Reading a minibinder's interface with a bacterial phosphoglycerate mutase

The target is a bacterial phosphoglycerate mutase, possibly a single domain of it, with this sequence: MISLNQLQNSGNICIFIRHGEKNLDGYDLSSEGKKQSLEFAEKLYLLNKEINVFSSPEQRCIETATIINNRVNGESSNISLSSALGKPGIQVKNEIEYAKLTDTMRCRDIFSEWKRGKCCEAMHRPEIVKERVISFFEKTSFKNDGITLYISQSGTVACTGYALNLTDYKNVDHEWVDYLDGYIFKL

The starting design is a helical minibinder of 63 residues: MTGEEAVKKILEKLAEDIKAGKIKSLAKLREVAISLLAEVGDKGVTAKQYLKALDDAKKVFEQ

Computed backbone of the complex, before any changes:
């Protein structure tokens, strides 16, 4: 789970993170994933800032976002969906070719091959991902003081962080993008 | 096009595909719905709008 201790500053802040722990079938959140989401929501609520929530259309992302948004904004507040956050995700050039990769490889292995210059039929190169990610954040994030929260999937989070050169605080020996983990940045 | 109009089109296409026999499981229904959402692009579709459309399509599927 990403730390929020450094977010006492004003400005337009983006938080781009993976969903909570999923059930074995991968569709919805486990009881632990719901607990992680509520724990993150409490930490976010204590910042006392205006918050907008965006989510991938994947069910586990919607559930994570809903738990957080209900806690920080109330149940009547809306969550905007974007396929740029997953299914397919902003890094995907061709969905059919990407599905072939995900059918046979773990997301961490796809990410490793992509960094090495592979997967070009399925995925945009890092420089194109950077252009697409910046455009997406400019369109969707706050224009003034506030927090924009993006709930995404591990492959999209990893590619986004790499393309934006945000790996410095994430280059400690990590096995993969953990639940409720990812990146915090300003545009 | 608005997010409400986009979701209405998604539901109409899902219902059409169900009645044509192109969708044979709830898992396939979800897969097609996500693809349709990606095709309409960023139209401001909310989670509540999308989940309602899925729920309505599920009712059509189960008839």
């Amino acid at each position: 789970m990403i730390s929020l201790n450094q977010l006492q500053n004003s400005g337009n802040i983006c938080i781009f993170i993976r969903h909570g722990e999923k059930n074995l079938d991968g569709y919805d959140l486990s009881s632990e994933g719901k607990k992680q989401s509520l724990e993150f929501a409490e930490k976010l609520y204590l910042l006392n800032k205006e918050i907008n929530v965006f989510s991938s259309p994947e069910q586990r992302c919607i559930e994570t976002a809903t738990i957080i948004n209900n806690r920080v904004n109330g149940e009547s507040s809306n969550i905007s969906l974007s396929s740029a956050l997953g299914k397919p995700g902003i890094q995907v050039k061709n969905e059919i070719e990407y599905a072939k990769l995900t059918d046979t490889m773990r997301c961490r292995d796809i990410f490793s091959e992509w960094k090495r210059g592979k997967c070009c039929e399925a995925m945009h190169r890092p420089e194109i991902v950077k252009e697409r990610v910046i455009s997406f954040f400019e369109k969707t994030s706050f224009k003034n003081d506030g927090i924009t929260l993006y709930i995404s999937q591990s492959g999209t989070v990893a590619c986004t962080g790499y393309a934006l050169n945000l790996t410095d605080y994430k280059n400690v020996d990590h096995e993969w993008v953990d639940y409720l983990d990812g990146y915090i940045f300003k545009l | 096009m608005t997010g409400e109009e986009a979701v209405k089109k998604i539901l109409e296409k899902l219902a059409e595909d169900i009645k044509a026999g192109k969708i044979k499981s709830l898992a396939k229904l979800r897969e097609v719905a996500i693809s349709l959402l990606a095709e309409v692009g960023d139209k401001g579709v909310t989670a509540k709008q999308y989940l309602k459309a899925l729920d309505d399509a599920k009712k059509v599927f189960e008839q």

Every structure and outcome here is computed, and none has been measured.

The binder meets the target with its second and third helices and the loop between them. On helix 2, R30 rests on target Y27, I34 on target K87, and L37 on target P57 and L81. In the loop, D42 hydrogen-bonds to target S82, V45 pairs backbone to backbone with target L81, and T46 touches target N78. On helix 3, A47 pairs with the backbone of target I79, K48 hydrogen-bonds to that of target E75, and Y50 and L51 lie against target I62.

Each step mutates the template, meaning the best design so far, and is judged against it. Mutated positions always belong to the binder.

Step 1. What does R30->K/I34->Y/A47->G/Y50->M do? The old residues touch target Y27 (R30), K87 (I34), I79 and L81 (A47), and I62 and L81 (Y50).

Prediction: Binding is greatly reduced, with no reliable pose. Glycine may loosen helix 3 and methionine may replace the ring poorly, but the four mutations cannot be separated.

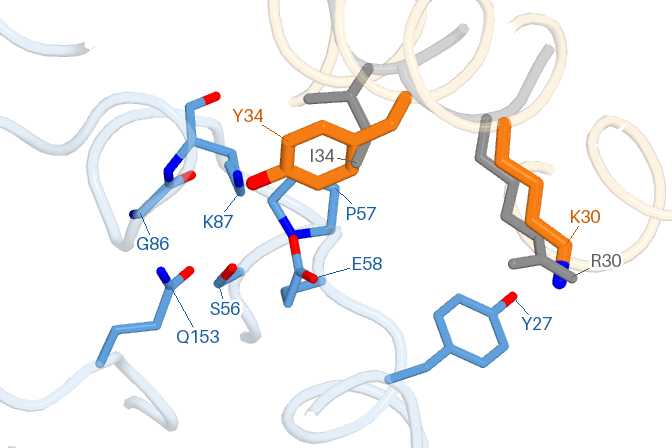
I34->Y and R30->K overlaid on the template's pose near target Y27, E58 and K87, with old side chains gray, new ones orange and target residues blue. Each close-up shows one of several predicted models, with close polar atoms joined by dashes; the text counts only contacts that most of the models share.

Step 2. K48 hydrogen-bonds to the backbone of target E75. How does K48->M fare?

Prediction: It underperforms badly in silico, and the binder has no dependable placement. Methionine has similar reach but no charged amino group, which suggests that the polar tip matters.

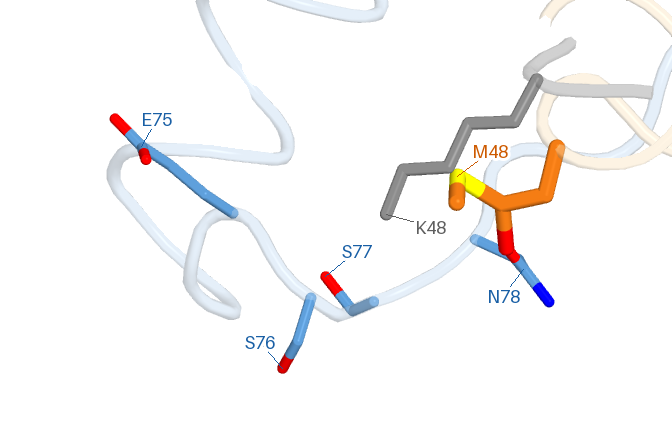
K48->M beside target E75, S76, S77 and N78.

Step 3. R30 lies against target Y27. What happens with R30->F?

Prediction: The mutation is predicted to weaken binding sharply, leaving the pose uncertain. Two aromatic rings can stack, but a wholly nonpolar ring apparently does not suit this spot in this template.

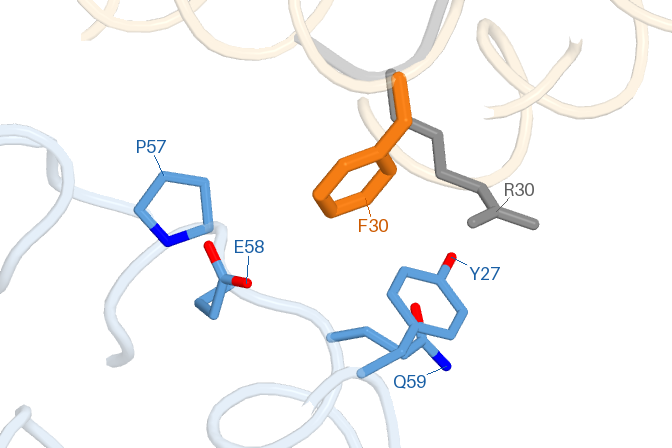
R30->F overlaid on the template's pose near target Y27 and Q59.

Step 4. What about R30->L/L37->W/D42->Y/L51->N? R30 touches target Y27, L37 touches target P57 and L81, D42 bonds to target S82, and L51 meets target I62.

Prediction: Binding falls steeply, and no convincing complex forms. The large rings at 37 and 42 could crowd the target, though any of the four may be responsible.

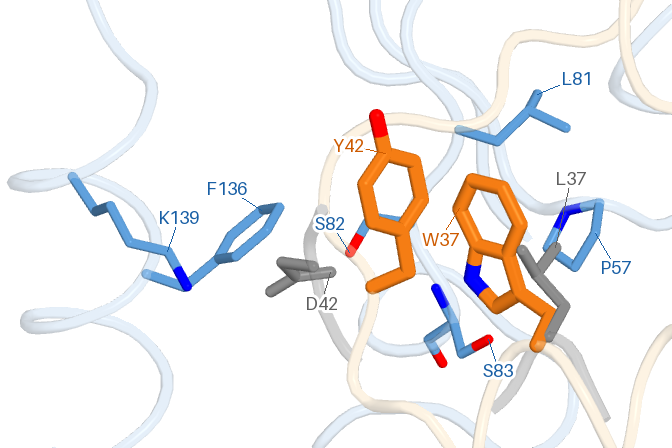
D42->Y and L37->W overlaid on the template's pose near target P57, L81 and S82.

Step 5. A38 grazes target S83, K87, P88 and E95, T46 touches target N78, and A47 nestles against target I79 and L81. Where does A38->L/T46->G/A47->Y lead?

Prediction: The variant is far behind in silico, without a settled pose. One possibility is that tyrosine at 47 pushes the paired backbones apart.

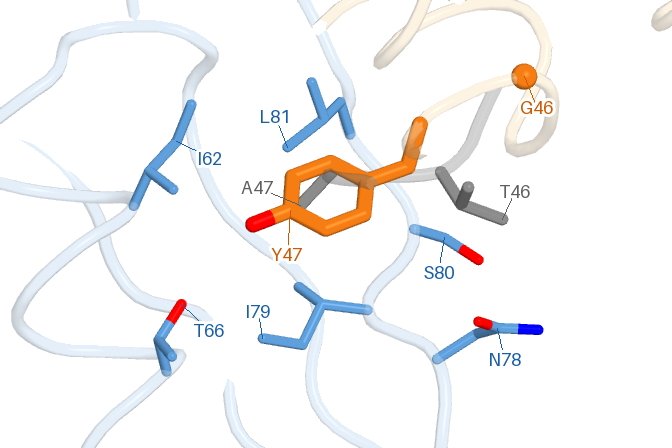
A47->Y and T46->G overlaid on the template's pose near target N78, I79 and L81.

Step 6. L51 leans on target I62. What follows from L51->Q?

Prediction: This mutation is predicted to strengthen binding, and the variant becomes the template. Q51 keeps the I62 contact and adds a hydrogen bond to target Q59. Glutamine probably suits a site where nonpolar and polar surface meet.

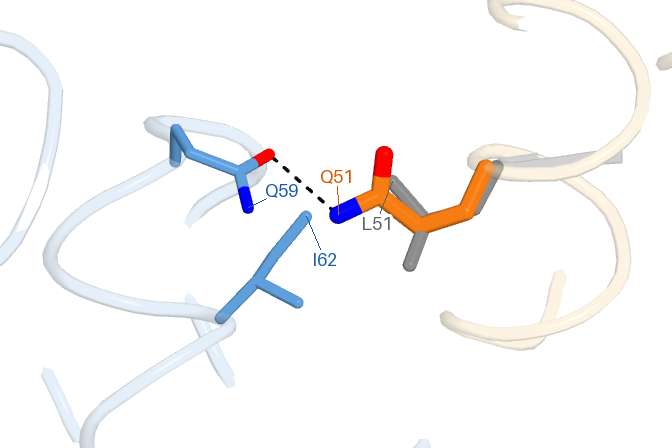
L51->Q with target Q59 and I62.

Step 7. I34 now touches target E58 and K87, L37 touches target P57, and Y50 covers target I62 and L81. How does I34->V/L37->Q/Y50->D compare?

Prediction: Binding is much reduced, and the pose is unresolved. Polar groups at 37 and 50 plausibly sit poorly on this nonpolar patch, although neither is tested alone.

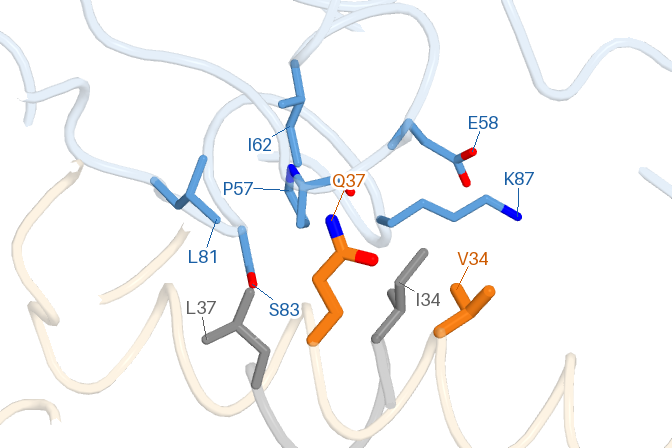
I34->V and L37->Q overlaid on the template's pose near target P57, L81 and K87.

Step 8. What comes of A38->M/V45->I/Q51->K? A38 brushes the target around S83 and K87, V45 pairs with target L81, and Q51 engages target Q59 and I62.

Prediction: It underperforms by a wide margin in silico, with no trustworthy pose. Added bulk at 38 or 45, or the positive charge at 51, could each be the cause.

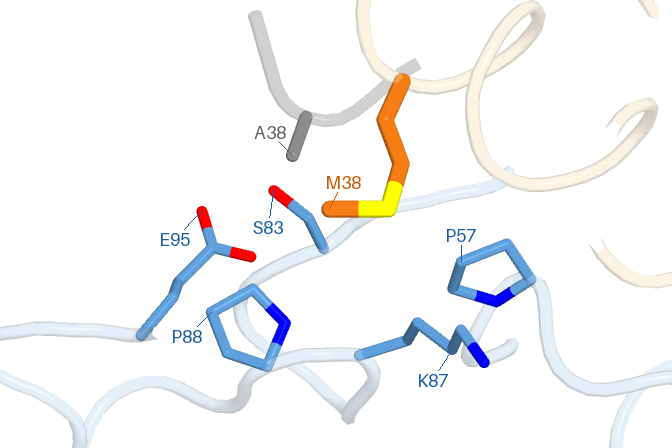
A38->M near target S83, K87, P88 and E95.

Step 9. L37 sits on target P57. What is the effect of L37->T?

Prediction: The change is predicted to weaken binding greatly. T37 still touches P57, but binder A47 loses its contact with target L81. The shorter, more polar threonine, which is also less comfortable in a helix, may disturb the seating beyond its own position.

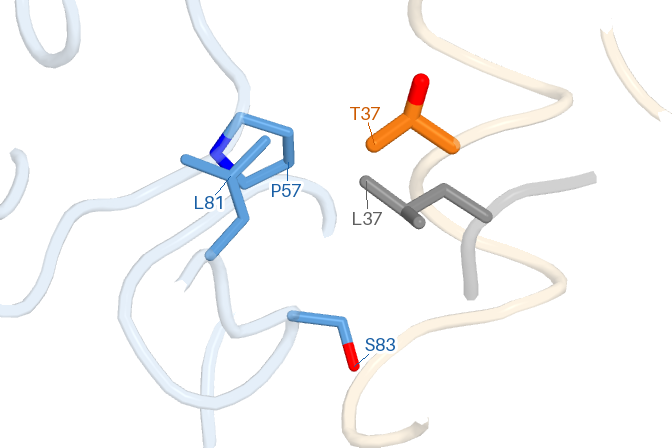
L37->T with target P57, L81 and S83.

Step 10. K43, in the loop, has no lasting contact with the target. What does K43->N do?

Prediction: Binding is essentially unchanged, and the template stays. N43 makes no steady contact either, which probably explains the tolerance.

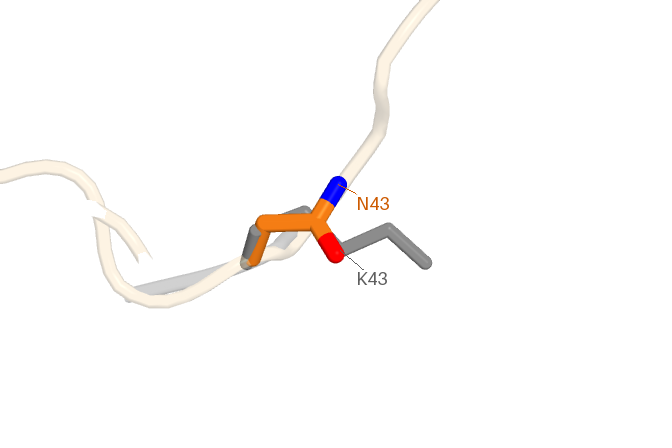
K43->N, with no target residue near enough to be drawn.

Step 11. Q51 hydrogen-bonds to target Q59 and touches target I62. How does Q51->E fare?

Prediction: It performs about level in silico, so Q51 is kept. E51 retains the I62 contact but loses the bond to Q59, while binder R30 gains a hydrogen bond to target Y27. Either that gain compensates or the Q59 bond is not essential.

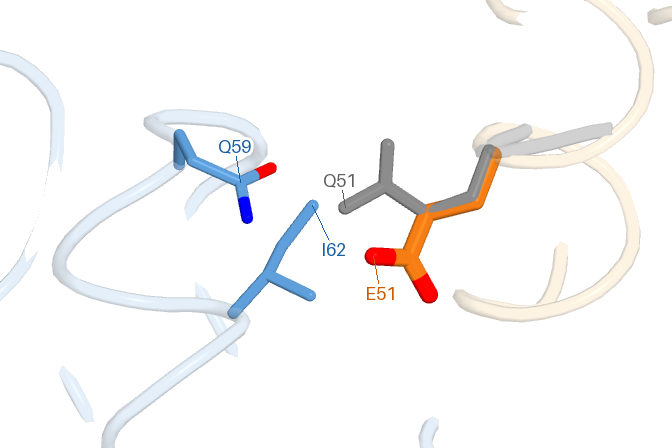
Q51->E with target Q59 and I62.

Step 12. What happens with R30->Y/A38->G/D42->Y/K58->P? R30 rests on target Y27, A38 skims the surface near target K87, D42 bonds to target S82, and K58 has no regular partner.

Prediction: Binding drops heavily, and no credible pose emerges. Glycine and proline both tend to destabilize helices, and the aspartate at 42 is gone, so the loss cannot be pinned on one mutation.

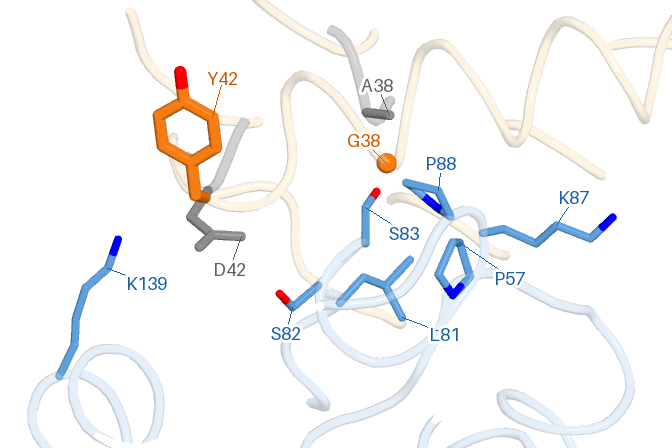
D42->Y and A38->G overlaid on the template's pose near target S82, S83 and K87.

Step 13. What about R30->Y/I34->A/K43->N? R30 touches target Y27, I34 touches target E58 and K87, and K43 has no steady contact.

Prediction: The variant outperforms the template in silico and replaces it, with all three mutations. Y30 touches target Y27 and Q59, A34 touches target P57 and K87, and N43 remains free. Binder D42 now also packs against target S82 and bonds to the backbone of target S83, while binder Y50 reaches target P57.

K43->N was neutral alone, which points toward the other two. Alanine may make room for the ring and let the binder settle closer. That, or tyrosine's hydroxyl, could explain the contrast with phenylalanine in step 3, but neither mutation is isolated.

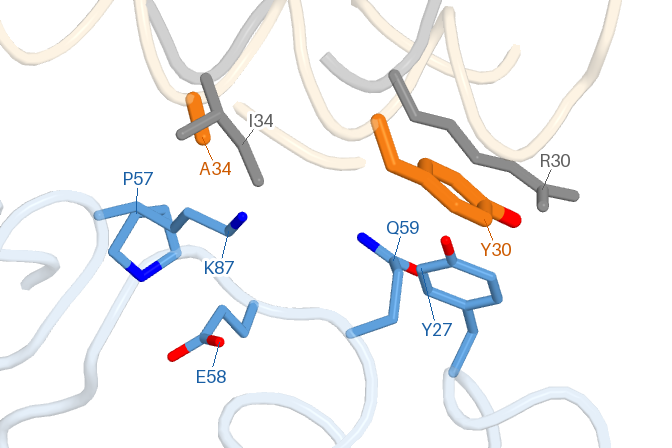
I34->A and R30->Y with target Y27, P57, Q59 and K87.

Step 14. A34 meets target P57 and K87, A47 meets target I79 and L81, Y50 spans target P57, I62 and L81, and Q51 engages target Q59 and I62. Where does A34->E/A47->G/Y50->V/Q51->L lead?

Prediction: Binding is far weaker, with no firm pose. Glutamate may be too large at 34 and valine too small at 50. The return of leucine at 51 also reverses an earlier gain.

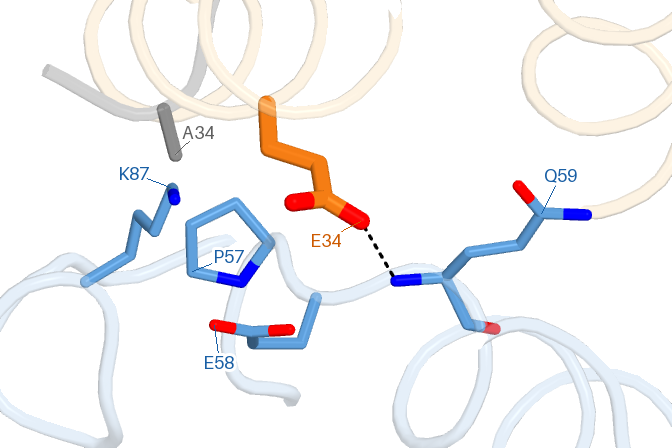
A34->E near target P57, E58, Q59 and K87.

Step 15. V40, on helix 2, makes no sustained target contact. What is the effect of V40->L?

Prediction: Binding holds about steady, and the template is retained. L40 also stays clear of the target, so a similar nonpolar side chain likely changes little.

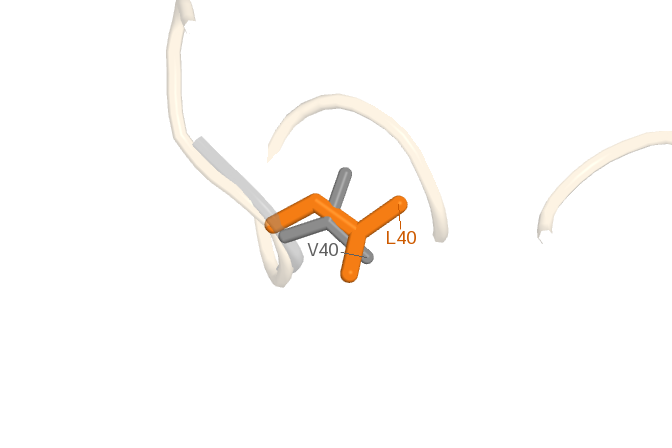
V40->L, with no target residue near enough to be drawn.

Step 16. How does G3->A/A27->G/V40->L/F61->L compare? Of these residues, only binder A27 touches the target, at Y27.

Prediction: Binding is improved, and all four mutations are carried forward. G27 only grazes target Y27, and the others still make no steady contact, so the contacts do not explain the gain. Alanine may steady helix 1, or the binder's own packing may shift.

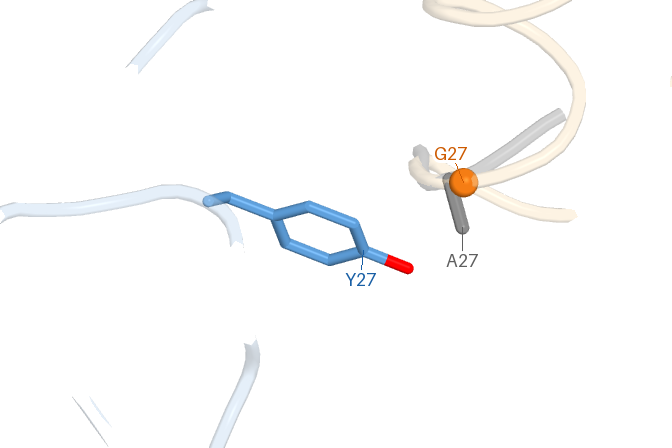
Binder A27->G beside target Y27.

The step 16 variant is the best overall, with a confidently modelled interface and predicted binding far better than the start. It carries G3->A/A27->G/R30->Y/I34->A/V40->L/K43->N/L51->Q/F61->L, and its sequence is: MTAEEAVKKILEKLAEDIKAGKIKSLGKLYEVAASLLAELGDNGVTAKQYQKALDDAKKVLEQ

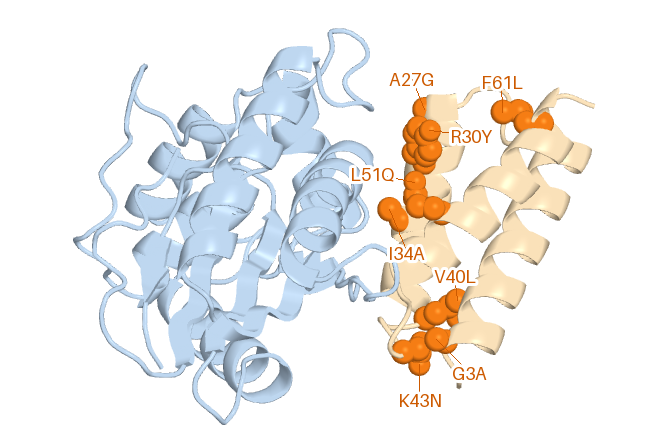
The whole final complex, with the target pale blue, the binder pale orange and side chains that differ from the start as orange spheres.

So what does this target want? The predictions favor a binder whose V45 and A47 pair with the backbone of target L81 and I79, with T46 against target N78. They favor keeping lysine at 48 for the target E75 backbone and aspartate at 42 for target S82 and S83. The nonpolar patch of target P57, I62 and L81 is covered by leucine at 37 and tyrosine at 50. At its edge, position 51 does well with glutamine, and about equally with glutamate. Tyrosine at 30, against target Y27 and Q59, is favored together with a small alanine at 34, beside target K87. Positions 40 and 43 tolerate the modest swaps tried.

The clearest things to avoid, each tested alone, are methionine at 48, threonine at 37, and phenylalanine at 30 while 34 is isoleucine. The predictions also disfavor replacing A38, D42, A47 or Y50, or putting proline in helix 3, though that evidence comes only from combined mutations.